The binder covers a stretch of β-sheet on the bacterial protein ApaG, along with the loops around it. This surface mixes small and hydrophobic side chains with polar groups, charges and exposed backbone. The binder is a nanobody, and residues are numbered sequentially along each chain, not by an antibody scheme.

Target sequence: MNQVNKVDITVETQYLKNQIPGKDKYAFAYKISIHNNGQQSVQLLNRYWLITDGNGEKTEVQGAGVIGEQPHIQIGDSFQYTSGAVLDTPVGTMQGYYEMQREDGERFQAEINVFSLAVPNAVN

Starting binder: QLQLVESGGGLVQAGGSLRLSCTASGSTIQMGWFRQGPGKEREFVAYIFGGQGYTYYADSVKGRFTISRDNAKNTLYLQMNSLKSEDTAVYYCAAYDPPSDDVSVWGKGTRVTVSS

Predicted starting complex, target first:
């Protein structure tokens, strides 16, 4: 058995109508749930986001932690947080990874599969 | 440039309450509070995202502190109840610039001292 670094990430998104000033700006919340199905506790150290808007314009975001924390996630536990993005288009995508550290000191990347940000009915 | 000014700090007895305010010079969708206790690193306290408020709290303050905002006044609040000596710190207002999850602007801080 060799699945030491099993971290499951799910994402829920929501368009935030009328919550930013100005037209042509689109705010979205994303709620992330990070579940540790591995064999050691882990600490979230760093994040990386690649954000692509509806015009194909890309923005990279990286830094320490999430929302100002580097949470420890015990075996079988989850960590959840909500943050957001502001796009210049009514649709776009996000993808990336978290860099995690196991209690034995080894680091690995927990991939965040691409997910969409969309104003409802904008892609009909 | 966005500027943040905190107020409301002071001396309070353990078990007491205090309300901090932070006035922003402009609108921002994501804000938070951090604190730095004596001899410690700055630590996260709470944040709020969006107009109706997606909120999150550090475990050490959950259930005792409430973050809120008045968007018409560009003002962020932190209601601190059931204060403990461990809550003694300089409290910093913070603004984020989504899509970055990093704090982009810090306030100058307001001191809270909780005496036993």
């Amino acid at each position: 058995m060799n699945q030491v670094n099993k971290v499951d990430i799910t994402v829920e998104t929501q368009y935030l109508k009328n919550q930013i000033p100005g037209k042509d700006k689109y705010a979205f919340a994303y709620k992330i749930s990070i579940h540790n199905n591995g064999q050691q506790s882990v600490q979230l150290l760093n994040r990386y986001w690649l954000i692509t808007d509806g015009n194909g314009e890309k923005t990279e975001v990286q830094g320490a932690g999430v929302i100002g924390e580097q949470p420890h996630i015990q075996i079988g536990d989850s960590f959840q947080y909500t943050s957001g993005a502001v796009l210049d288009t009514p649709v776009g995508t996000m993808q990336g990874y978290y860099e995690m550290q196991r209690e034995d000191g080894e680091r690995f990347q927990a991939e965040i599969n691409v997910f969409s940000l969309a104003v409802p009915n904008a892609v009909n | 440039q966005l500027q943040l000014v905190e107020s409301g700090g002071g001396l309070v007895q353990a078990g007491g309450s205090l309300r901090l305010s932070c006035t922003a010079s402009g609108s921002t969708i994501q804000m938070g509070w951090f604190r730095q206790g004596p001899g410690k690193e700055r630590e996260f306290v709470a944040y709020i995202f969006g107009g109706q408020g997606y909120t999150y709290y550090a475990d050490s303050v959950k259930g005792r502190f409430t973050i809120s905002r008045d968007n018409a006044k560009n003002t962020l609040y932190l209601q601190m109840n059931s204060l403990k000596s461990e809550d003694t710190a300089v409290y910093y207002c913070a603004a984020y610039d989504p899509p970055s999850d990093d704090v982009s602007v810090w306030g100058k801080g307001t001191r809270v001292t909780v005496s036993s």

None of these binders has been made or tested, so every structure and outcome is a prediction. Each variant is built on and compared with the reference, the best design so far, which is initially the starting binder. Residues belong to the binder unless marked as the target's.

## Variant 1

What does I29E+F49Y do?

Result: The pair is predicted to bind far worse. In the reference, I29 lies against target I20, and F49 covers target L16, A29, S83 and G84. The variant cannot be placed reliably on the target, so contacts cannot show which mutation is responsible.

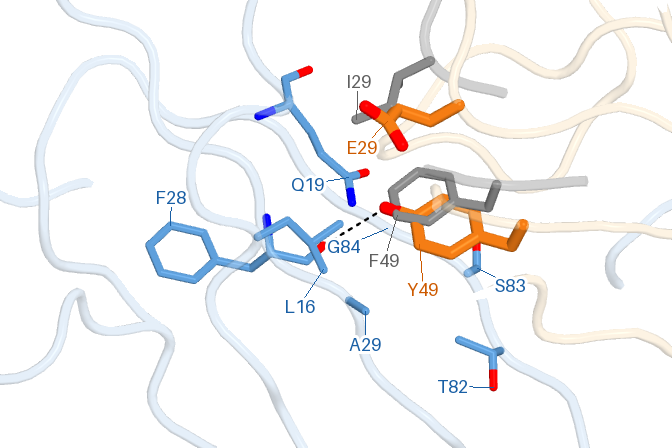
I29E+F49Y is shown near target L16, Q19 and A29, with old side chains gray, new ones orange and target residues blue. Throughout, dashed lines are the polar contacts of just the one model drawn; only those that persist from model to model count as bonds in the text.

## Variant 2

Does removing a hydroxyl with Y54F matter?

Result: The mutation is predicted to be neutral. The hydrogen bond to target Q14 disappears, but the ring still rests on target A29 and T82, suggesting that the bond adds little.

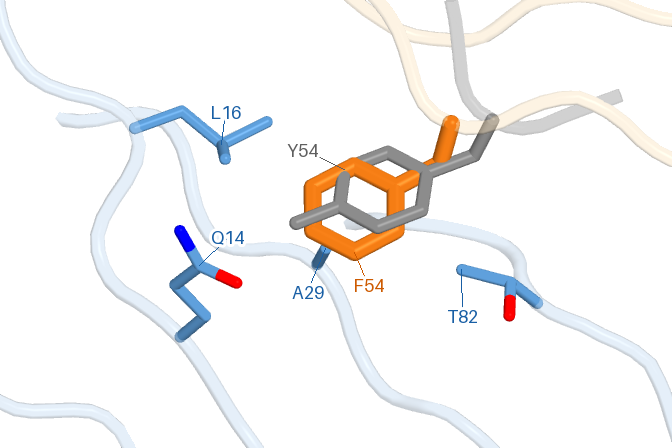
Y54F is shown with target Q14, A29 and T82.

## Variant 3

How does F49N+Q52V+D102E fare?

Result: It is predicted to bind worse. It replaces the ring at 49, a glutamine that grazes target Q19, and an aspartate that forms a salt bridge with target R47. No dependable binding mode emerges, and the three effects cannot be separated.

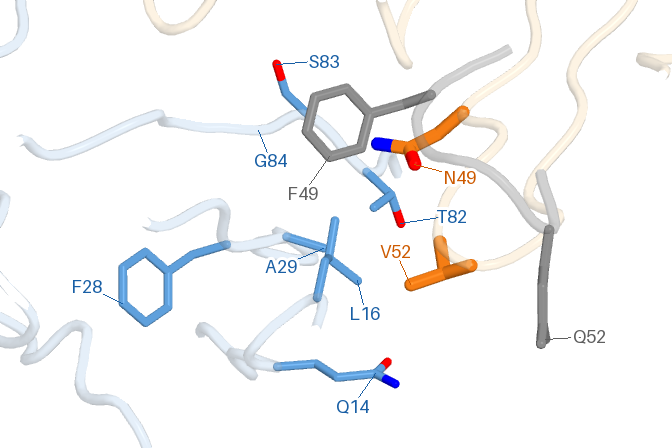
F49N and Q52V appear with target L16, A29, S83 and G84.

## Variant 4

What follows from Y54V?

Result: This mutation is predicted to be deleterious. Its new contacts are uncertain, but since phenylalanine is tolerated here, short, branched valine probably cannot cover target A29 and T82 as a ring does.

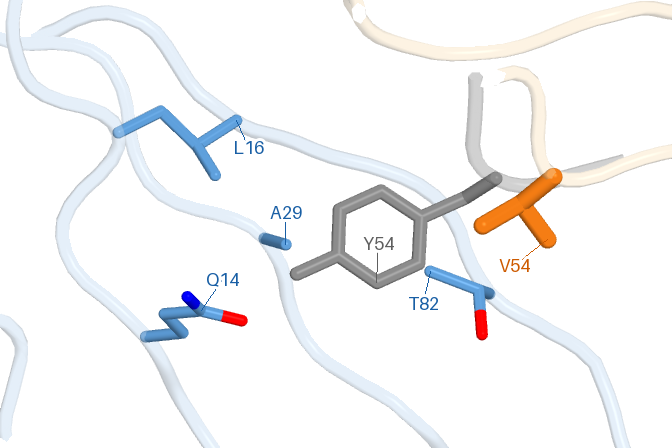
Y54V is drawn beside target Q14, A29 and T82.

## Variant 5

What happens when S27E adds a negative charge?

Result: Predicted binding is about the same. Serine and glutamate both touch target P21, and the charge gains no partner.

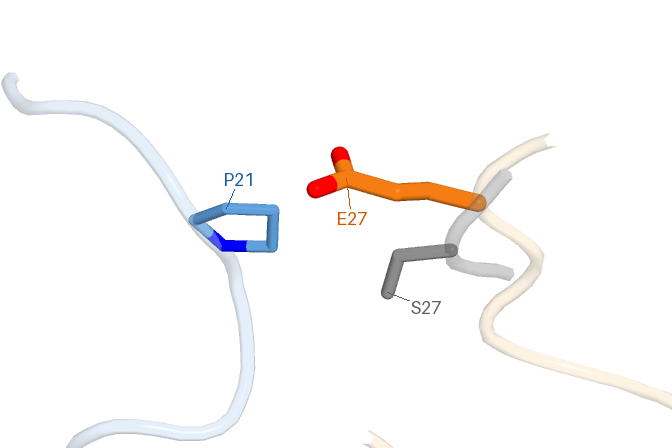
S27E is shown next to target P21.

## Variant 6

What comes of I29W+Y54I?

Result: This variant is predicted to bind far worse, and its placement is uncertain. Tryptophan may be too bulky beside target I20, while isoleucine, like valine, offers no ring to target A29 and T82. Either could contribute.

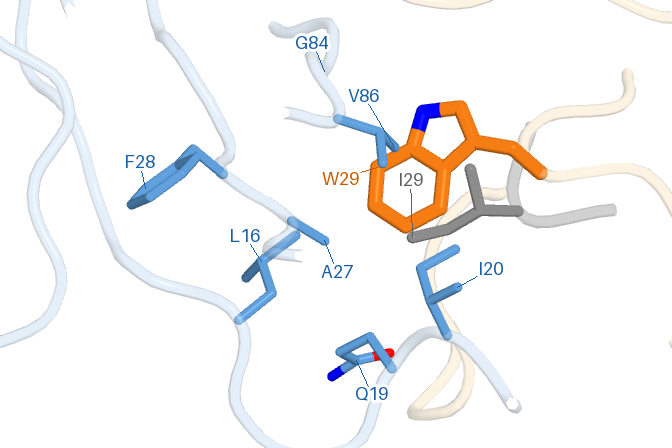
I29W is shown with target L16, Q19, I20 and V86.

## Variant 7

How does Y56M, a flexible chain in place of a ring, compare?

Result: The exchange is predicted to be neutral. Methionine keeps the contacts with target E69 and F79 and trades target I67 for target Y81, apparently an even swap.

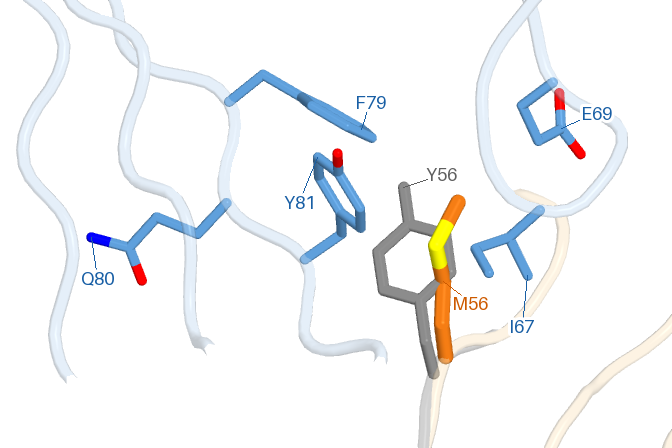
Y56M appears among target I67, E69, F79 and Y81.

## Variant 8

What is the effect of F49Y alone?

Result: It is predicted to be beneficial, and this variant becomes the reference. The ring still covers target L16, A29, S83 and G84, and now also meets target F28, whose backbone takes a hydrogen bond from the tyrosine. Elsewhere, D101 gains contact with target V66 and I67. The hydroxyl seems to add a polar anchor without sacrificing packing, which points to I29E as the likely problem in variant 1.

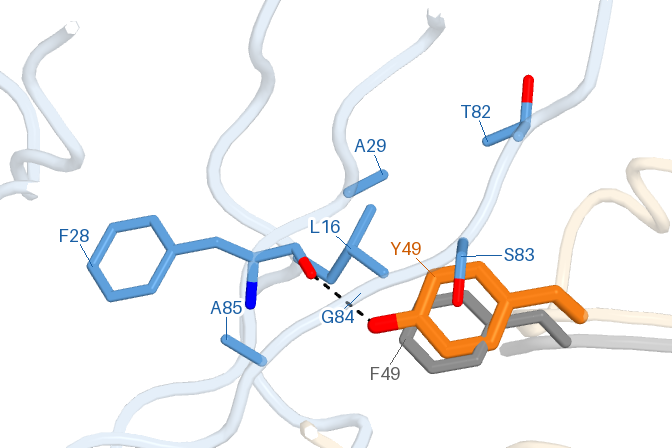
F49Y is shown with target L16, F28, A29, S83 and G84.

## Variant 9

What does Y54H+Y56R change?

Result: Together the mutations are predicted to be neutral, so neither is kept. Histidine, another flat ring, preserves the hydrogen bond to target Q14 and the contacts with target A29 and T82. Arginine stays against target F79, forms a salt bridge with target E69 and hydrogen bonds to the backbone of target Q80. It leaves target I67, which may offset those polar gains.

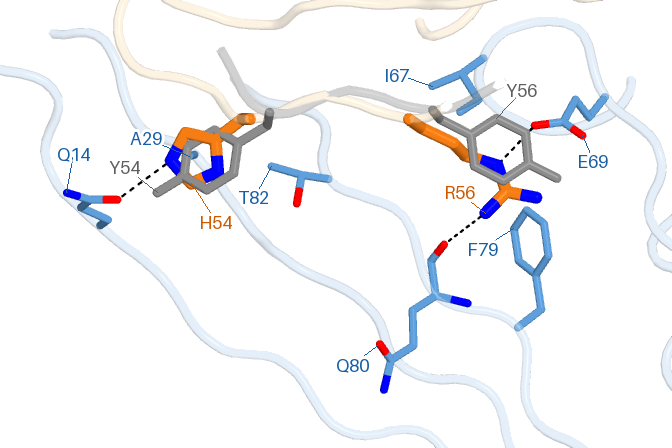
Y54H+Y56R appears with target Q14, E69, F79, Q80 and T82.

## Variant 10

How does the binder respond to I29L+G51F+Y54F?

Result: It is predicted to bind better, and all three mutations join F49Y in the reference. Leucine reaches target Q19 as well as target I20. F51 keeps glycine's backbone hydrogen bond to target Q19 and lays a side chain against that residue. F54 gives up the bond to target Q14, and S27 loses touch with target P21. Since Y54F alone was neutral, fuller packing around target Q19 is a plausible explanation, though neither I29L nor G51F is tried separately.

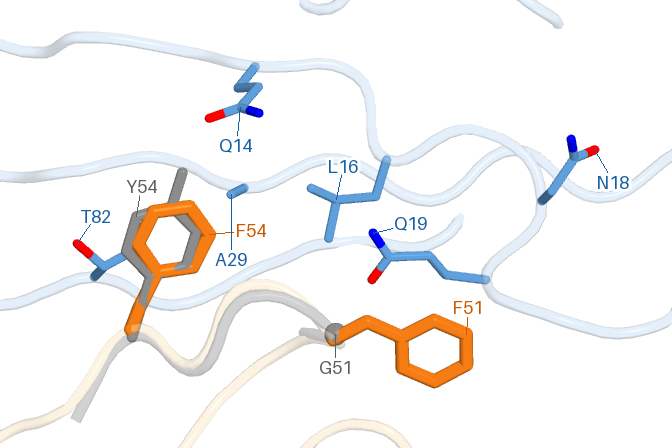
G51F and Y54F are drawn with target Q14, Q19, A29 and T82.

## Variant 11

Where does Y49M+Q52Y+F54N lead?

Result: The combination is predicted to be strongly deleterious. Methionine covers much of the same patch as Y49 but loses target F28, including the backbone hydrogen bond. Q52 hydrogen bonds to target Q19 in the reference, whereas Y52 finds no lasting partner. N54 touches target T82 but no longer target A29. These losses probably add up.

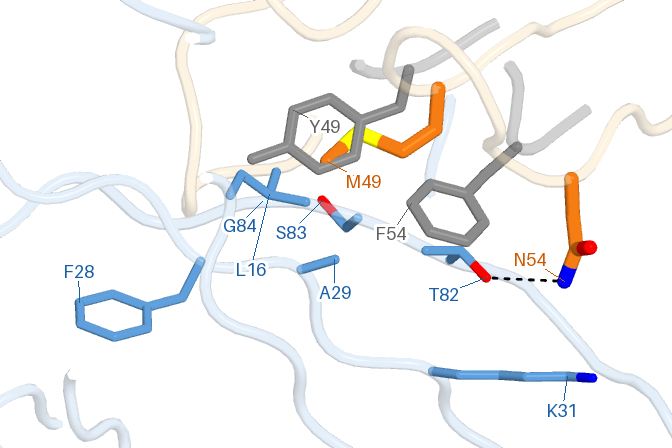
Y49M and F54N appear with target L16, F28, A29 and T82.

## Variant 12

What about Y47V+P99N+D101I?

Result: Binding is predicted to be far worse, with no trustworthy arrangement of the complex. In the reference, Y47 lies against target I67 and T82 and hydrogen bonds to the latter's backbone, while P99 touches target I51, V61 and A85. D101 forms a salt bridge with target R47 and a hydrogen bond with target S83. Valine and isoleucine side chains cannot make those polar links, a likely part of the cost.

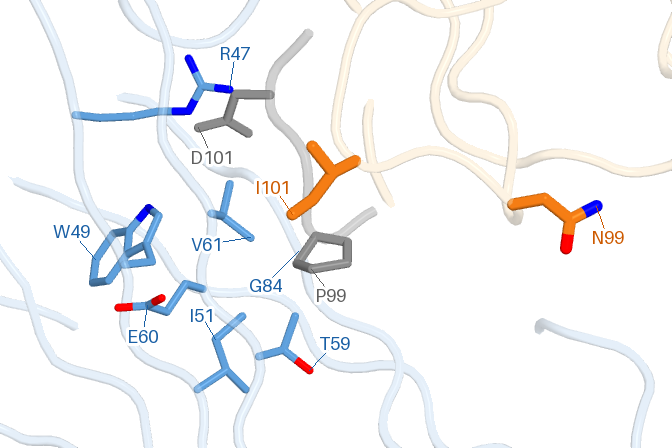
P99N and D101I are overlaid on the earlier design's pose, near target R47, W49, I51 and V61.

## Variant 13

How does F51G+F54Y+D102R compare?

Result: This variant is predicted to bind far worse. Glycine gives up the packing against target Q19, while Y54 regains the bond to target Q14. R102 only brushes target R47, replacing a salt bridge with a like charge. That reversal probably hurts, although its share is not isolated.

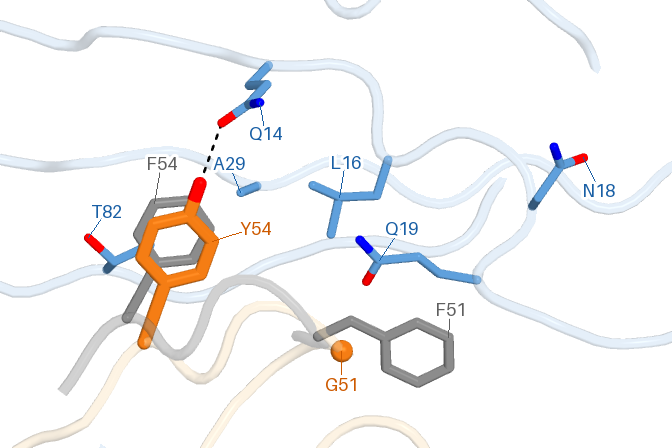
F51G and F54Y are shown with target Q14, Q19, A29 and T82.

## Variant 14

What do the two asparagines of Q30N+F54N do?

Result: They are predicted to be strongly deleterious, and the modelled complex is too uncertain to show why. Asparagine is one carbon shorter than Q30 and may fall short of its hydrogen bond to target S83. Position 54 also loses its ring over target A29 and T82.

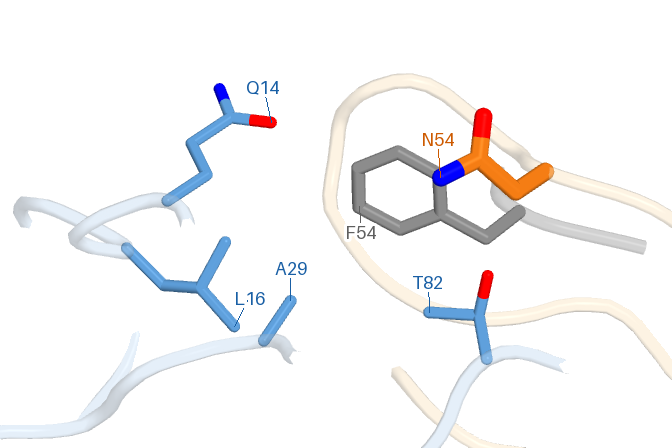
F54N is drawn near target Q14, L16, A29 and T82.

## Variant 15

What is the outcome of Q52I+F54Y+D102E?

Result: The trio is predicted to bind far worse. Isoleucine loses the hydrogen bond to target Q19, and Y54 bonds to target Q14 but slips off target A29. E102 keeps the negative charge yet loses the salt bridge with target R47, suggesting that side-chain length matters here as well.

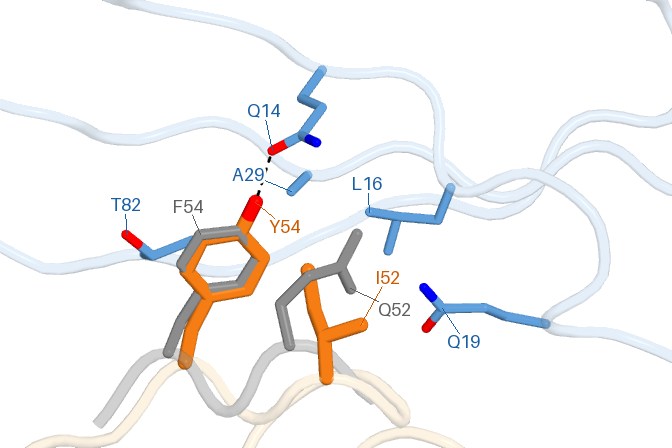
Q52I and F54Y appear with target Q14, Q19, A29 and T82.

## Variant 16

How does F51G+D102E fare?

Result: Predicted binding is again far worse. Position 51 keeps its backbone hydrogen bond but no longer covers target Q19, and E102 merely skims target R47 and target residues 62 to 64. Every variant that replaces D102 does worse, which implicates its salt bridge, although each carries other mutations too.

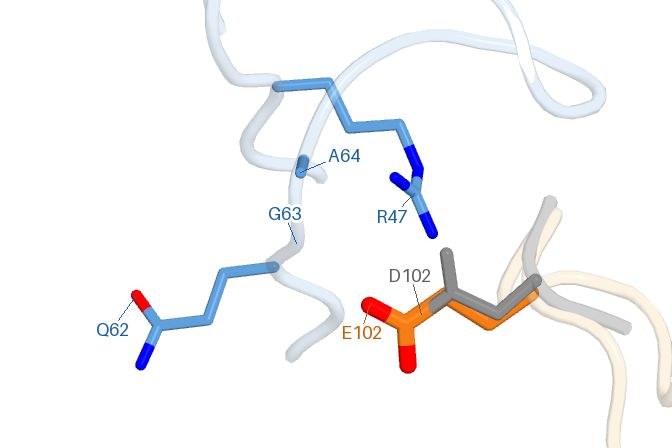
D102E is shown beside target R47, Q62, G63 and A64.

## Variant 17

What happens with Y56A+Y96F?

Result: The pair is predicted to be strongly deleterious. Y56 spans target I67, E69 and F79 and hydrogen bonds to the glutamate, whereas alanine only grazes target T82. F96 still rests on target I67 but has no hydroxyl to bond with its backbone. Elsewhere, L29 and Q52 lose their links to target Q19. Since methionine and arginine are tolerated at 56, alanine may simply be too short, though the lost bond at 96 could matter too.

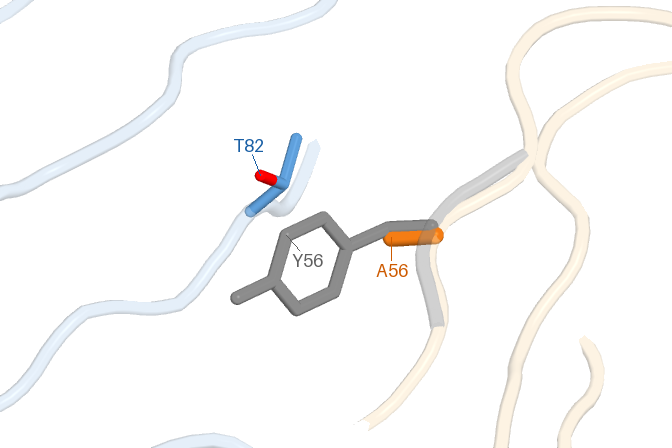
Y56A is shown near target T82, with the old binder overlaid on the new pose.

## Variant 18

What follows from replacing two prolines with P98L+P99R?

Result: The variant is predicted to bind better and becomes the reference. P98 touches only target V86, whereas leucine extends along target G84, A85 and V86. R99 leaves proline's contacts with target I51, V61 and A85, lies against target V86 and forms a salt bridge with target D88, despite the nearby positive charge of target K25. D101 gains a backbone hydrogen bond to target R47 but leaves target I67, and L29 leaves target I20. The added packing and polar links apparently outweigh the losses, though neither mutation can be credited alone.

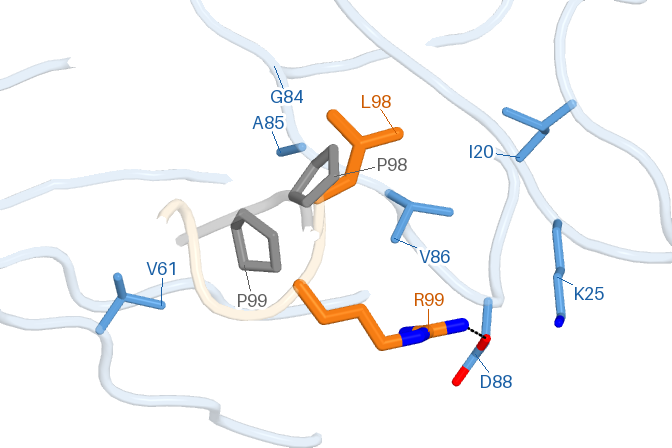
P98L+P99R is drawn with target K25, G84, A85, V86 and D88.

## The best design

Variant 18 is the best design overall. It carries I29L+F49Y+G51F+Y54F+P98L+P99R and is predicted to bind far better than the starting binder, with a confidently modelled interface.

Final binder: QLQLVESGGGLVQAGGSLRLSCTASGSTLQMGWFRQGPGKEREFVAYIYGFQGFTYYADSVKGRFTISRDNAKNTLYLQMNSLKSEDTAVYYCAAYDLRSDDVSVWGKGTRVTVSS

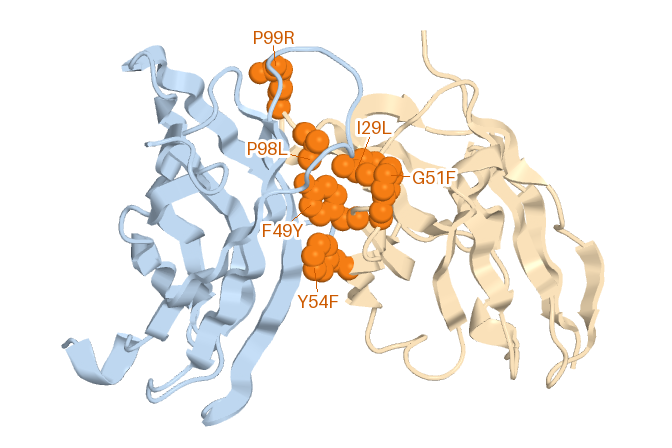
The whole final complex is shown with the target pale blue, the binder pale orange and side chains that differ from the start as orange spheres.

## What ApaG wants from a binder

The predictions favor aromatic rings over the small residues of the target's sheet. The clearest case is tyrosine at 49, which covers target A29, S83 and G84 and bonds to the backbone of target F28. Position 54 accepts phenylalanine, tyrosine or histidine, while 56 accepts tyrosine or a long chain that reaches target E69 and F79.

Around this core, they favor hydrophobic side chains at 29 and 51 against target Q19, leucine at 98 along target G84 to V86, and arginine at 99 facing target D88. They also favor keeping aspartates at 101 and 102 beside target R47, and the hydrogen bonds of Q30, Y47, Q52 and Y96. These preferences rest on combined mutations and are less certain individually.

The predictions argue against small or branched residues at 54 and a negative charge at 29. More tentatively, they disfavor tryptophan at 29, alanine at 56, and lengthening D102 or reversing its charge.